Side-chain edits in a minibinder against RecX

The surface that this binder covered on the regulatory protein RecX, from Commensalibacter, was mostly helical. It ran from nonpolar and basic side chains near the N-terminus, past an exposed tyrosine, to a cluster of arginines and a lysine. All structures and binding outcomes described here were predicted by computer, and none was measured.

The target sequence was: MKFPDLQEYAMMYLARYNNTEQGLVRVLKAKLRRWAIKAEQECVEPSEVNEGMQKGQQQIPEIIAKVKRLGIINDQSFAEYKVTSLIRSGRSQKVIQNKLLQKGVDSNVIQSVLDQYQDKDVELLAALVYARKRRIGPFRRTDREENAELKQKEQLSFARGGFSFGMSSKILSMCQSEAEETIEMLRSL

The starting binder, 66 residues long, was: QPPPDFVFAEDATPEDRMKQYFGQAIQDIKNDPDDTDAEDVEFELDHLRARNVLIFPEYADYILGQ

The predicted pose of the binder on its target:
Amino acid sequence: MKFPDLQEYAMMYLARYNNTEQGLVRVLKAKLRRWAIKAEQECVEPSEVNEGMQKGQQQIPEIIAKVKRLGIINDQSFAEYKVTSLIRSGRSQKVIQNKLLQKGVDSNVIQSVLDQYQDKDVELLAALVYARKRRIGPFRRTDREENAELKQKEQLSFARGGFSFGMSSKILSMCQSEAEETIEMLRSL
Amino acid sequence: QPPPDFVFAEDATPEDRMKQYFGQAIQDIKNDPDDTDAEDVEFELDHLRARNVLIFPEYADYILGQ
Repeated sequence: MKFPDLQEYAMMYLARYNNTEQGLVRVLKAKLRRWAIKAEQECVEPSEVNEGMQKGQQQIPEIIAKVKRLGIINDQSFAEYKVTSLIRSGRSQKVIQNKLLQKGVDSNVIQSVLDQYQDKDVELLAALVYARKRRIGPFRRTDREENAELKQKEQLSFARGGFSFGMSSKILSMCQSEAEETIEMLRSL
Repeated sequence: QPPPDFVFAEDATPEDRMKQYFGQAIQDIKNDPDDTDAEDVEFELDHLRARNVLIFPEYADYILGQ
């Protein structure tokens, strides 16, 4: 079983998937672990497997340093990209913060990026996109009759998306034409 | 998220491998059910292209033309 070229693997991975520094470390460790399992299954000697594991783990910091130096990985840029992408797809800032934490972005970096989006119009845009994708509130299907139970379900849907009650109440009072015009106006900023 | 394993044809050149990977990444973005708006797809493709230019600078003209 041939020992993996972890540098090449990292570059090919990043060609397809964006990631954080910590995320790439996890990816490289997982690749190394898969190699070790396969090598053991092919009866490579345990001392040789252990040497490969140590060699691979020692390479990871150098690989990380290189991709950071080349600008391929930057946690600040990753967070800025993800915040923009996730807002456009209708995710609340609460959900976005949790996703960035799970990716290993430092909490100070997350706060710095989210501070750029303290304008409530950004959260309104995300909530409207969320509502449009789920066809709730002003985007409710025309074959549905409005009643208290439906509004309660829609409030719960907004809560599951991480949006405040104040935000969801505002959107549930909008008509479709108002909601569509607001999305278009906010996306032009 | 599990890291991918790379599988290339035995006679694939480095250029063939780059084009295969980049093409698969483009399709992943286009086929993402969460990114149905054309503006969102272009936003994701712009970032993909920028990253691949840094990884494969020798193929930058090809990448930016996709």

Each candidate made one edit to the running best, which was initially this starting design.

The first candidate changed binder Phe43 to Tyr in helix 2, where the ring lay against target Tyr81, Thr84, Ser85 and Arg88. Predicted binding was essentially unchanged, and Phe43 stayed. Tyrosine kept these contacts except Arg88, suggesting that the shared ring did the work and the hydroxyl added little.

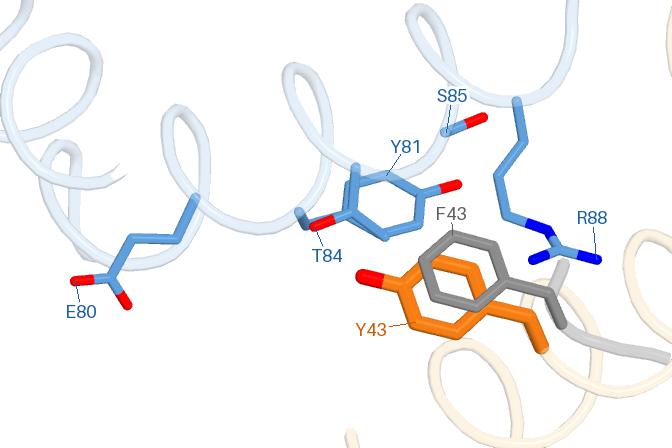
Binder Phe43 to Tyr is shown with target Glu80, Tyr81, Thr84, Ser85 and Arg88, with the old side chain gray, the new one orange and target residues blue. Each close-up shows one of several predicted models, with close polar atoms joined by dashes; the text goes by what most predictions agree on, which may be fewer bonds.

Next came binder Glu44 to Lys, also in helix 2. The glutamate rested on target Tyr81 and hydrogen-bonded to it and to Ser85. Predicted affinity rose, making this the running best. Lysine still lay against Tyr81 and bonded to Ser85, while binder Asp40 gained packing against target Arg88. A positive tip may have suited this acidic stretch of the binder while preserving a polar contact.

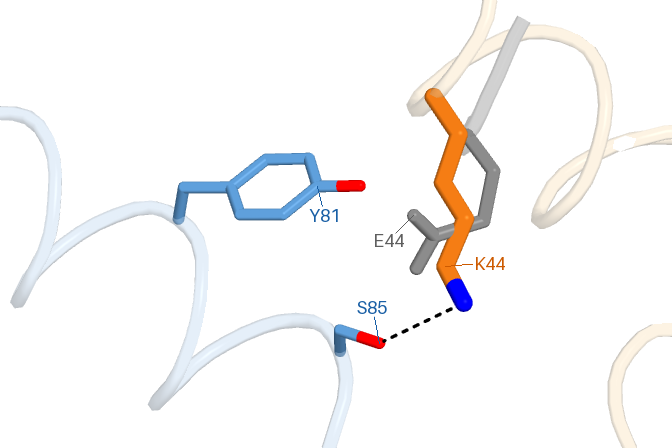
Binder Glu44 to Lys is shown with target Tyr81 and Ser85.

Binder Leu54 to Ala shortened a helix 2 side chain that leaned on target Ile72. The candidate came out about level in the prediction and was set aside. Alanine only grazed target Leu70 and Ile72, so the leucine's packing seemed dispensable.

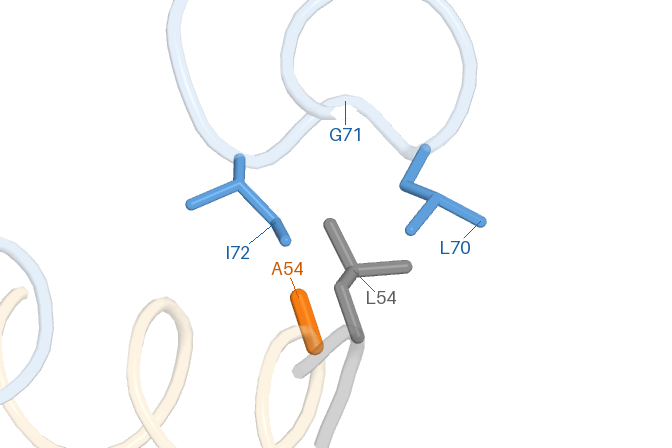
Binder Leu54 to Ala is shown with target Leu70, Gly71 and Ile72.

In the loop between the helices, binder Asp37 to Glu lengthened a residue that scarcely reached target Arg187. The predicted effect was positive, and the edit was carried forward. Glutamate formed a salt bridge with target Arg132 and lay against Arg187, which also paired with binder Glu39. The extra methylene probably brought the same charge within reach of the basic cluster.

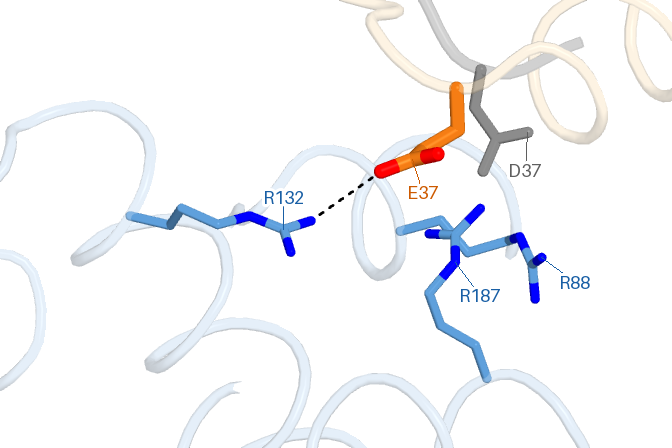
Binder Asp37 to Glu is shown with target Arg88, Arg132 and Arg187.

Binder Phe6 to Leu removed a ring in the N-terminal loop that contacted target Tyr9, Met12 and Tyr13. Predicted affinity held roughly steady, and Phe6 remained. Leucine merely brushed target Arg16, but binder Asp5 gained packing and a hydrogen bond with target Tyr9, which may have compensated.

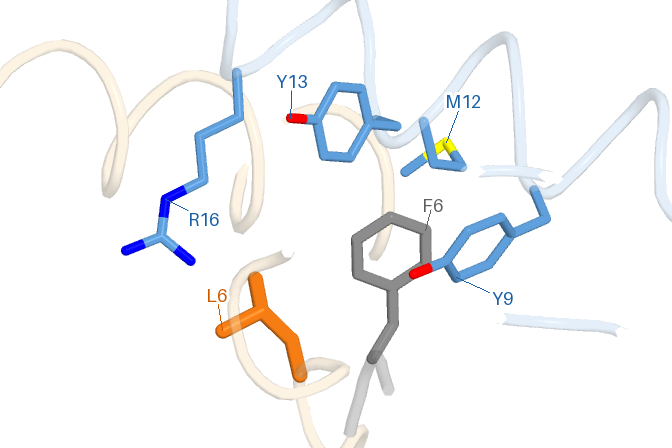
Binder Phe6 to Leu is shown with target Tyr9, Met12, Tyr13 and Arg16.

Binder Lys44 to Met replaced the lysine, then resting on target Tyr81, with an uncharged chain of similar size. Predicted binding was greatly reduced, so Lys44 stayed. The binder could not be placed reliably, leaving no new contacts to interpret. Since both glutamate and lysine fared better, this position may need a charged or polar tip.

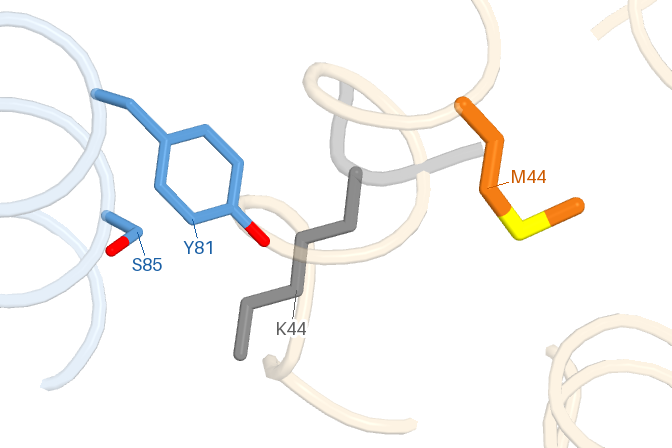
Binder Lys44 to Met is shown with target Tyr81 and Ser85, the variant laid onto the earlier design's pose.

Binder Asp35 to Ser altered a residue in the loop between the helices that only skimmed target Ser89. This candidate came out far behind in the prediction and was dropped. Serine found no consistent partner. Binder Asp34 lost its salt bridge and backbone hydrogen bond to target Lys133, and binder Glu39 lost its salt bridge to target Arg88. Asp35 may therefore have shaped the loop so that its neighbours could engage.

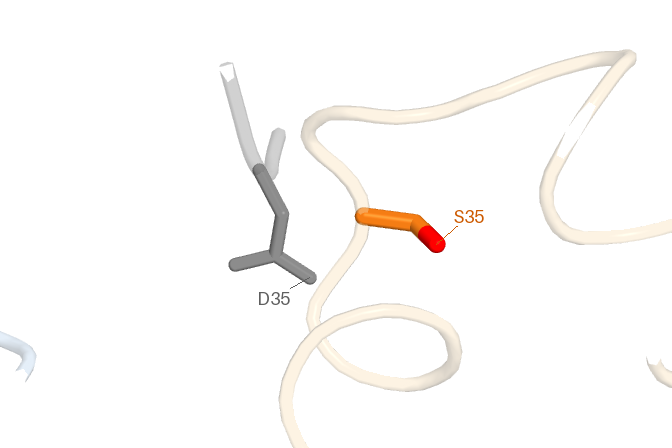
Binder Asp35 to Ser is shown with the old binder laid onto the new pose and no target residue near enough to draw.

In helix 1, binder Tyr21 to Ile replaced a ring lying on target Met12 and Arg16. Predicted binding was improved, and Ile21 joined Lys44 and Glu37 in the running best. Isoleucine kept those partners and added target Ala15, although binder Phe56 lost contact with Met12. A compact, branched side chain probably fitted this helix face better.

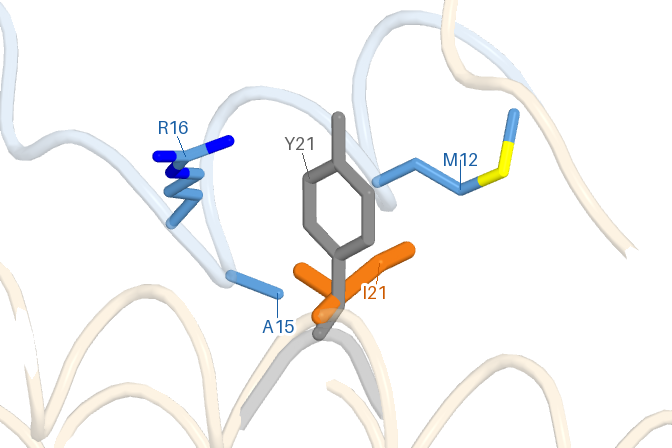
Binder Tyr21 to Ile is shown with target Met12, Ala15 and Arg16.

Further along helix 1, binder Asp28 to Trp replaced a salt-bridge partner of target Arg16. Predicted affinity fell, and Asp28 was retained. Tryptophan lay against target Arg16 and Tyr17, while binder Pro3 lost target Tyr13 and binder Phe6 lost target Tyr9 and Met12. The new packing apparently could not repay the missing charge pair and the disturbed N-terminal loop.

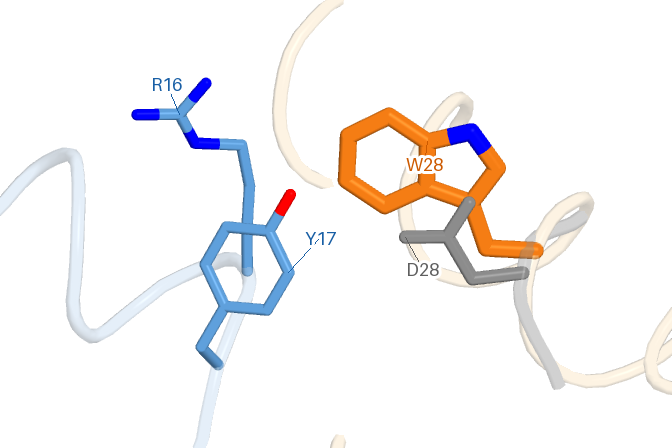
Binder Asp28 to Trp is shown with target Arg16 and Tyr17.

Binder Ile55 to Tyr enlarged a helix 2 residue nestled among target Met11, Leu14, Ala15 and Ile72. The predicted effect was negative, so isoleucine stayed. Tyrosine kept all those partners and added a hydrogen bond to the Ile72 backbone, so the contacts did not explain the result. A large polar ring may have fitted this nonpolar patch less comfortably.

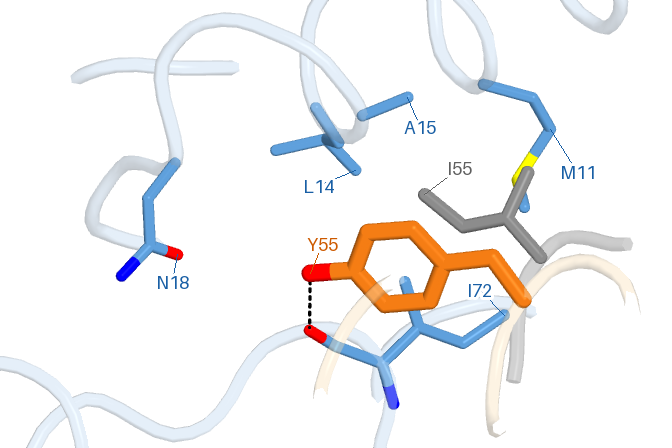
Binder Ile55 to Tyr is shown with target Met11, Leu14, Ala15, Asn18 and Ile72.

Binder Phe43 to Val removed the ring that by then sat on target Tyr81 and Thr84. The candidate came out behind in the prediction and was not kept. Valine hardly reached Tyr81, and binder Asp34 lost its links to target Arg91 and Lys133. Since tyrosine had been tolerated, an aromatic ring here probably helped seat the nearby loop as well.

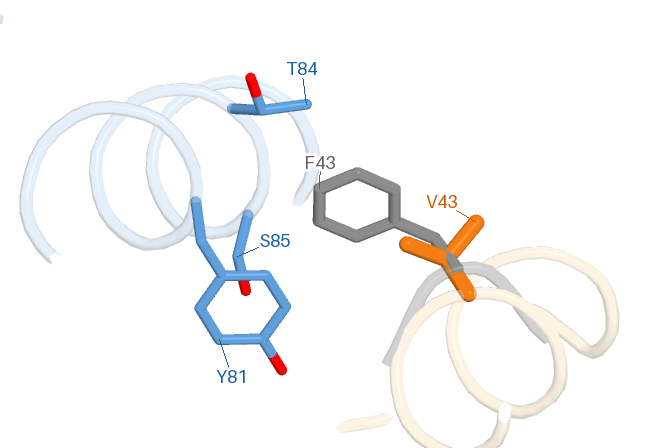
Binder Phe43 to Val is shown with target Tyr81, Thr84 and Ser85.

Binder Leu48 to Phe changed a helix 2 residue in marginal contact with target Ala15 and Arg16. Predicted binding was reduced, and Leu48 remained. Phenylalanine only brushed Ala15. Despite some new packing elsewhere, binder Asn52 lost its packing and hydrogen bond with Ala15, and binder Leu54 left target Ile72. The added bulk may have nudged this end of the helix out of place.

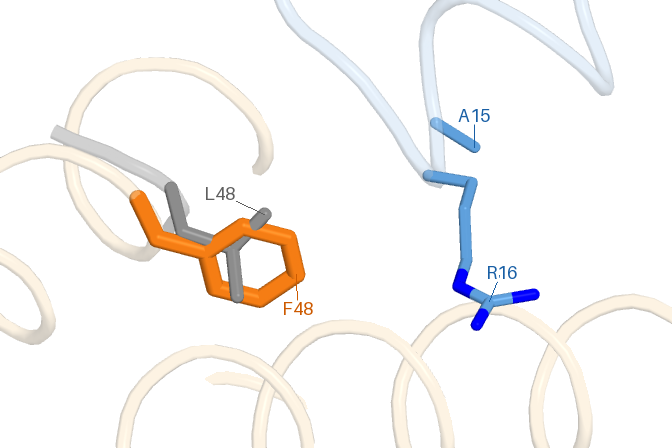
Binder Leu48 to Phe is shown with target Ala15 and Arg16.

Binder His47 to Lys exchanged a helix 2 ring resting on target Tyr81 for a flexible chain. The predicted effect was about neutral, leaving His47 in place. Lysine also lay against Tyr81, suggesting that this contact did not require a ring.

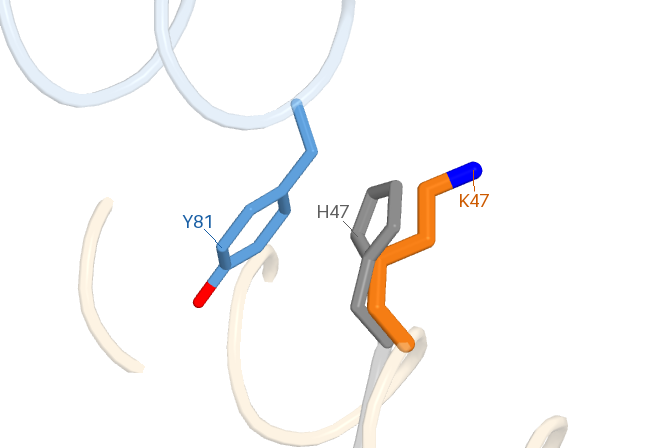
Binder His47 to Lys is shown with target Tyr81.

In the N-terminal loop, binder Pro3 to Glu replaced a residue lying against target Tyr13. Predicted affinity hardly moved, and proline stayed. Glutamate made only glancing contact with target Tyr9, Tyr13 and Arg34, so the proline's packing probably contributed little.

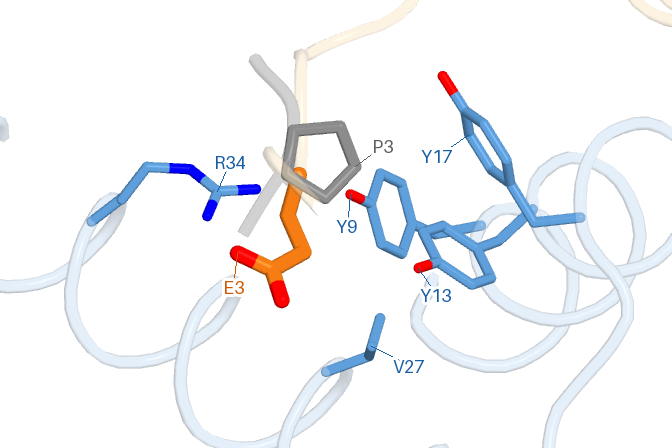
Binder Pro3 to Glu is shown with target Tyr9, Tyr13, Tyr17, Val27 and Arg34.

Binder Ile21 to Val trimmed the side chain touching target Met12, Ala15 and Arg16. Predicted binding was about the same, and Ile21 was kept. Valine reached the same partners, and binder Phe56 regained Met12, consistent with this site suiting either compact, branched residue.

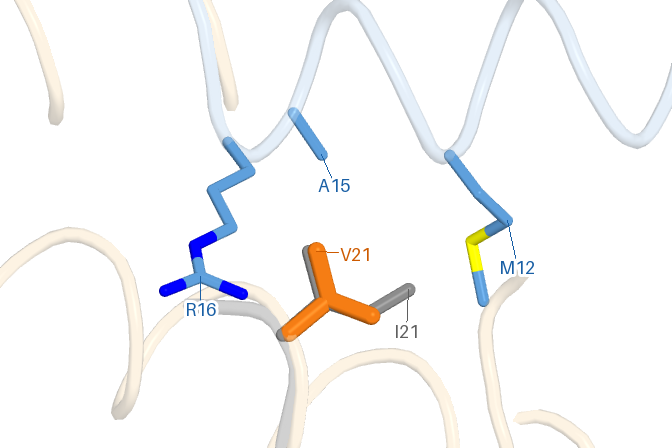
Binder Ile21 to Val is shown with target Met12, Ala15 and Arg16.

Binder His47 to Tyr put a larger ring where histidine met target Tyr81. The prediction was roughly a tie, so the running best stood. Tyrosine kept Tyr81 and also reached target Asn18, an added contact that brought no evident predicted benefit.

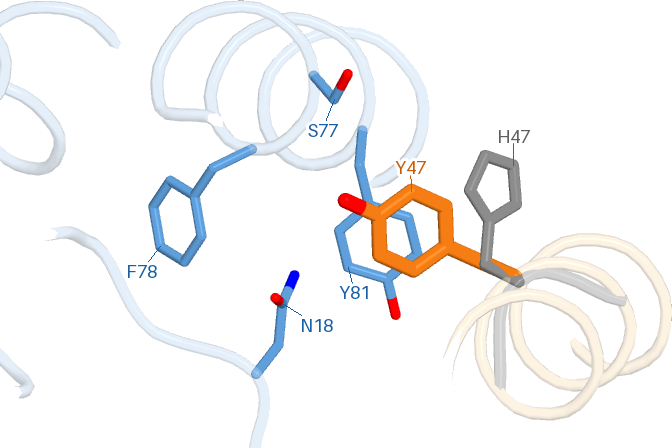
Binder His47 to Tyr is shown with target Asn18, Ser77, Phe78 and Tyr81.

The overall best design combined Tyr21 to Ile, Asp37 to Glu and Glu44 to Lys. It came out far ahead of the start in the prediction, with a confidently modelled interface.

Its sequence was: QPPPDFVFAEDATPEDRMKQIFGQAIQDIKNDPDDTEAEDVEFKLDHLRARNVLIFPEYADYILGQ

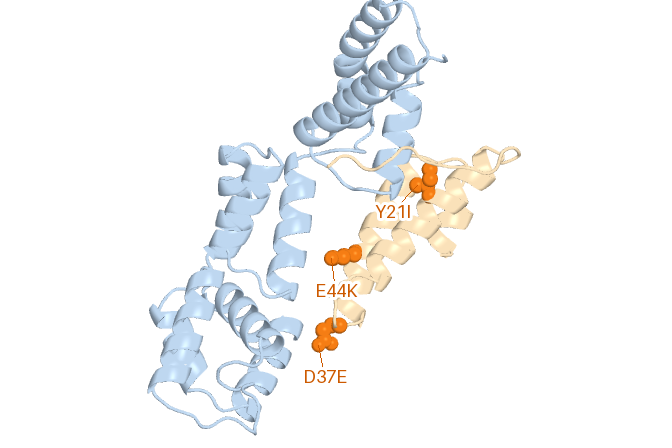
The whole final complex is shown with the target pale blue, the binder pale orange and the side chains that differ from the start as orange spheres.

Along the target's N-terminal helix, the predictions favored branched nonpolar binder residues: Ile or Val at position 21 against target Met12, Ala15 and Arg16, and Ile at 55 against target Met11, Leu14, Ala15 and nearby Ile72. They also favored binder Asp28 paired with target Arg16. Around target Tyr81, they favored an aromatic ring at binder position 43 and Lys at 44. Facing the basic cluster, they favored an acidic binder segment, with Glu37 reaching target Arg132, salt bridges from binder Asp34, Glu39 and Asp40, and binder Asp35 retained despite its minimal contact.

Binder positions 3, 6, 47 and 54 tolerated the substitutions tried. The edits to avoid, by these predictions, were above all Met at 44 and Ser at 35, followed by Val at 43 and bulky aromatic rings at 28, 48 and 55.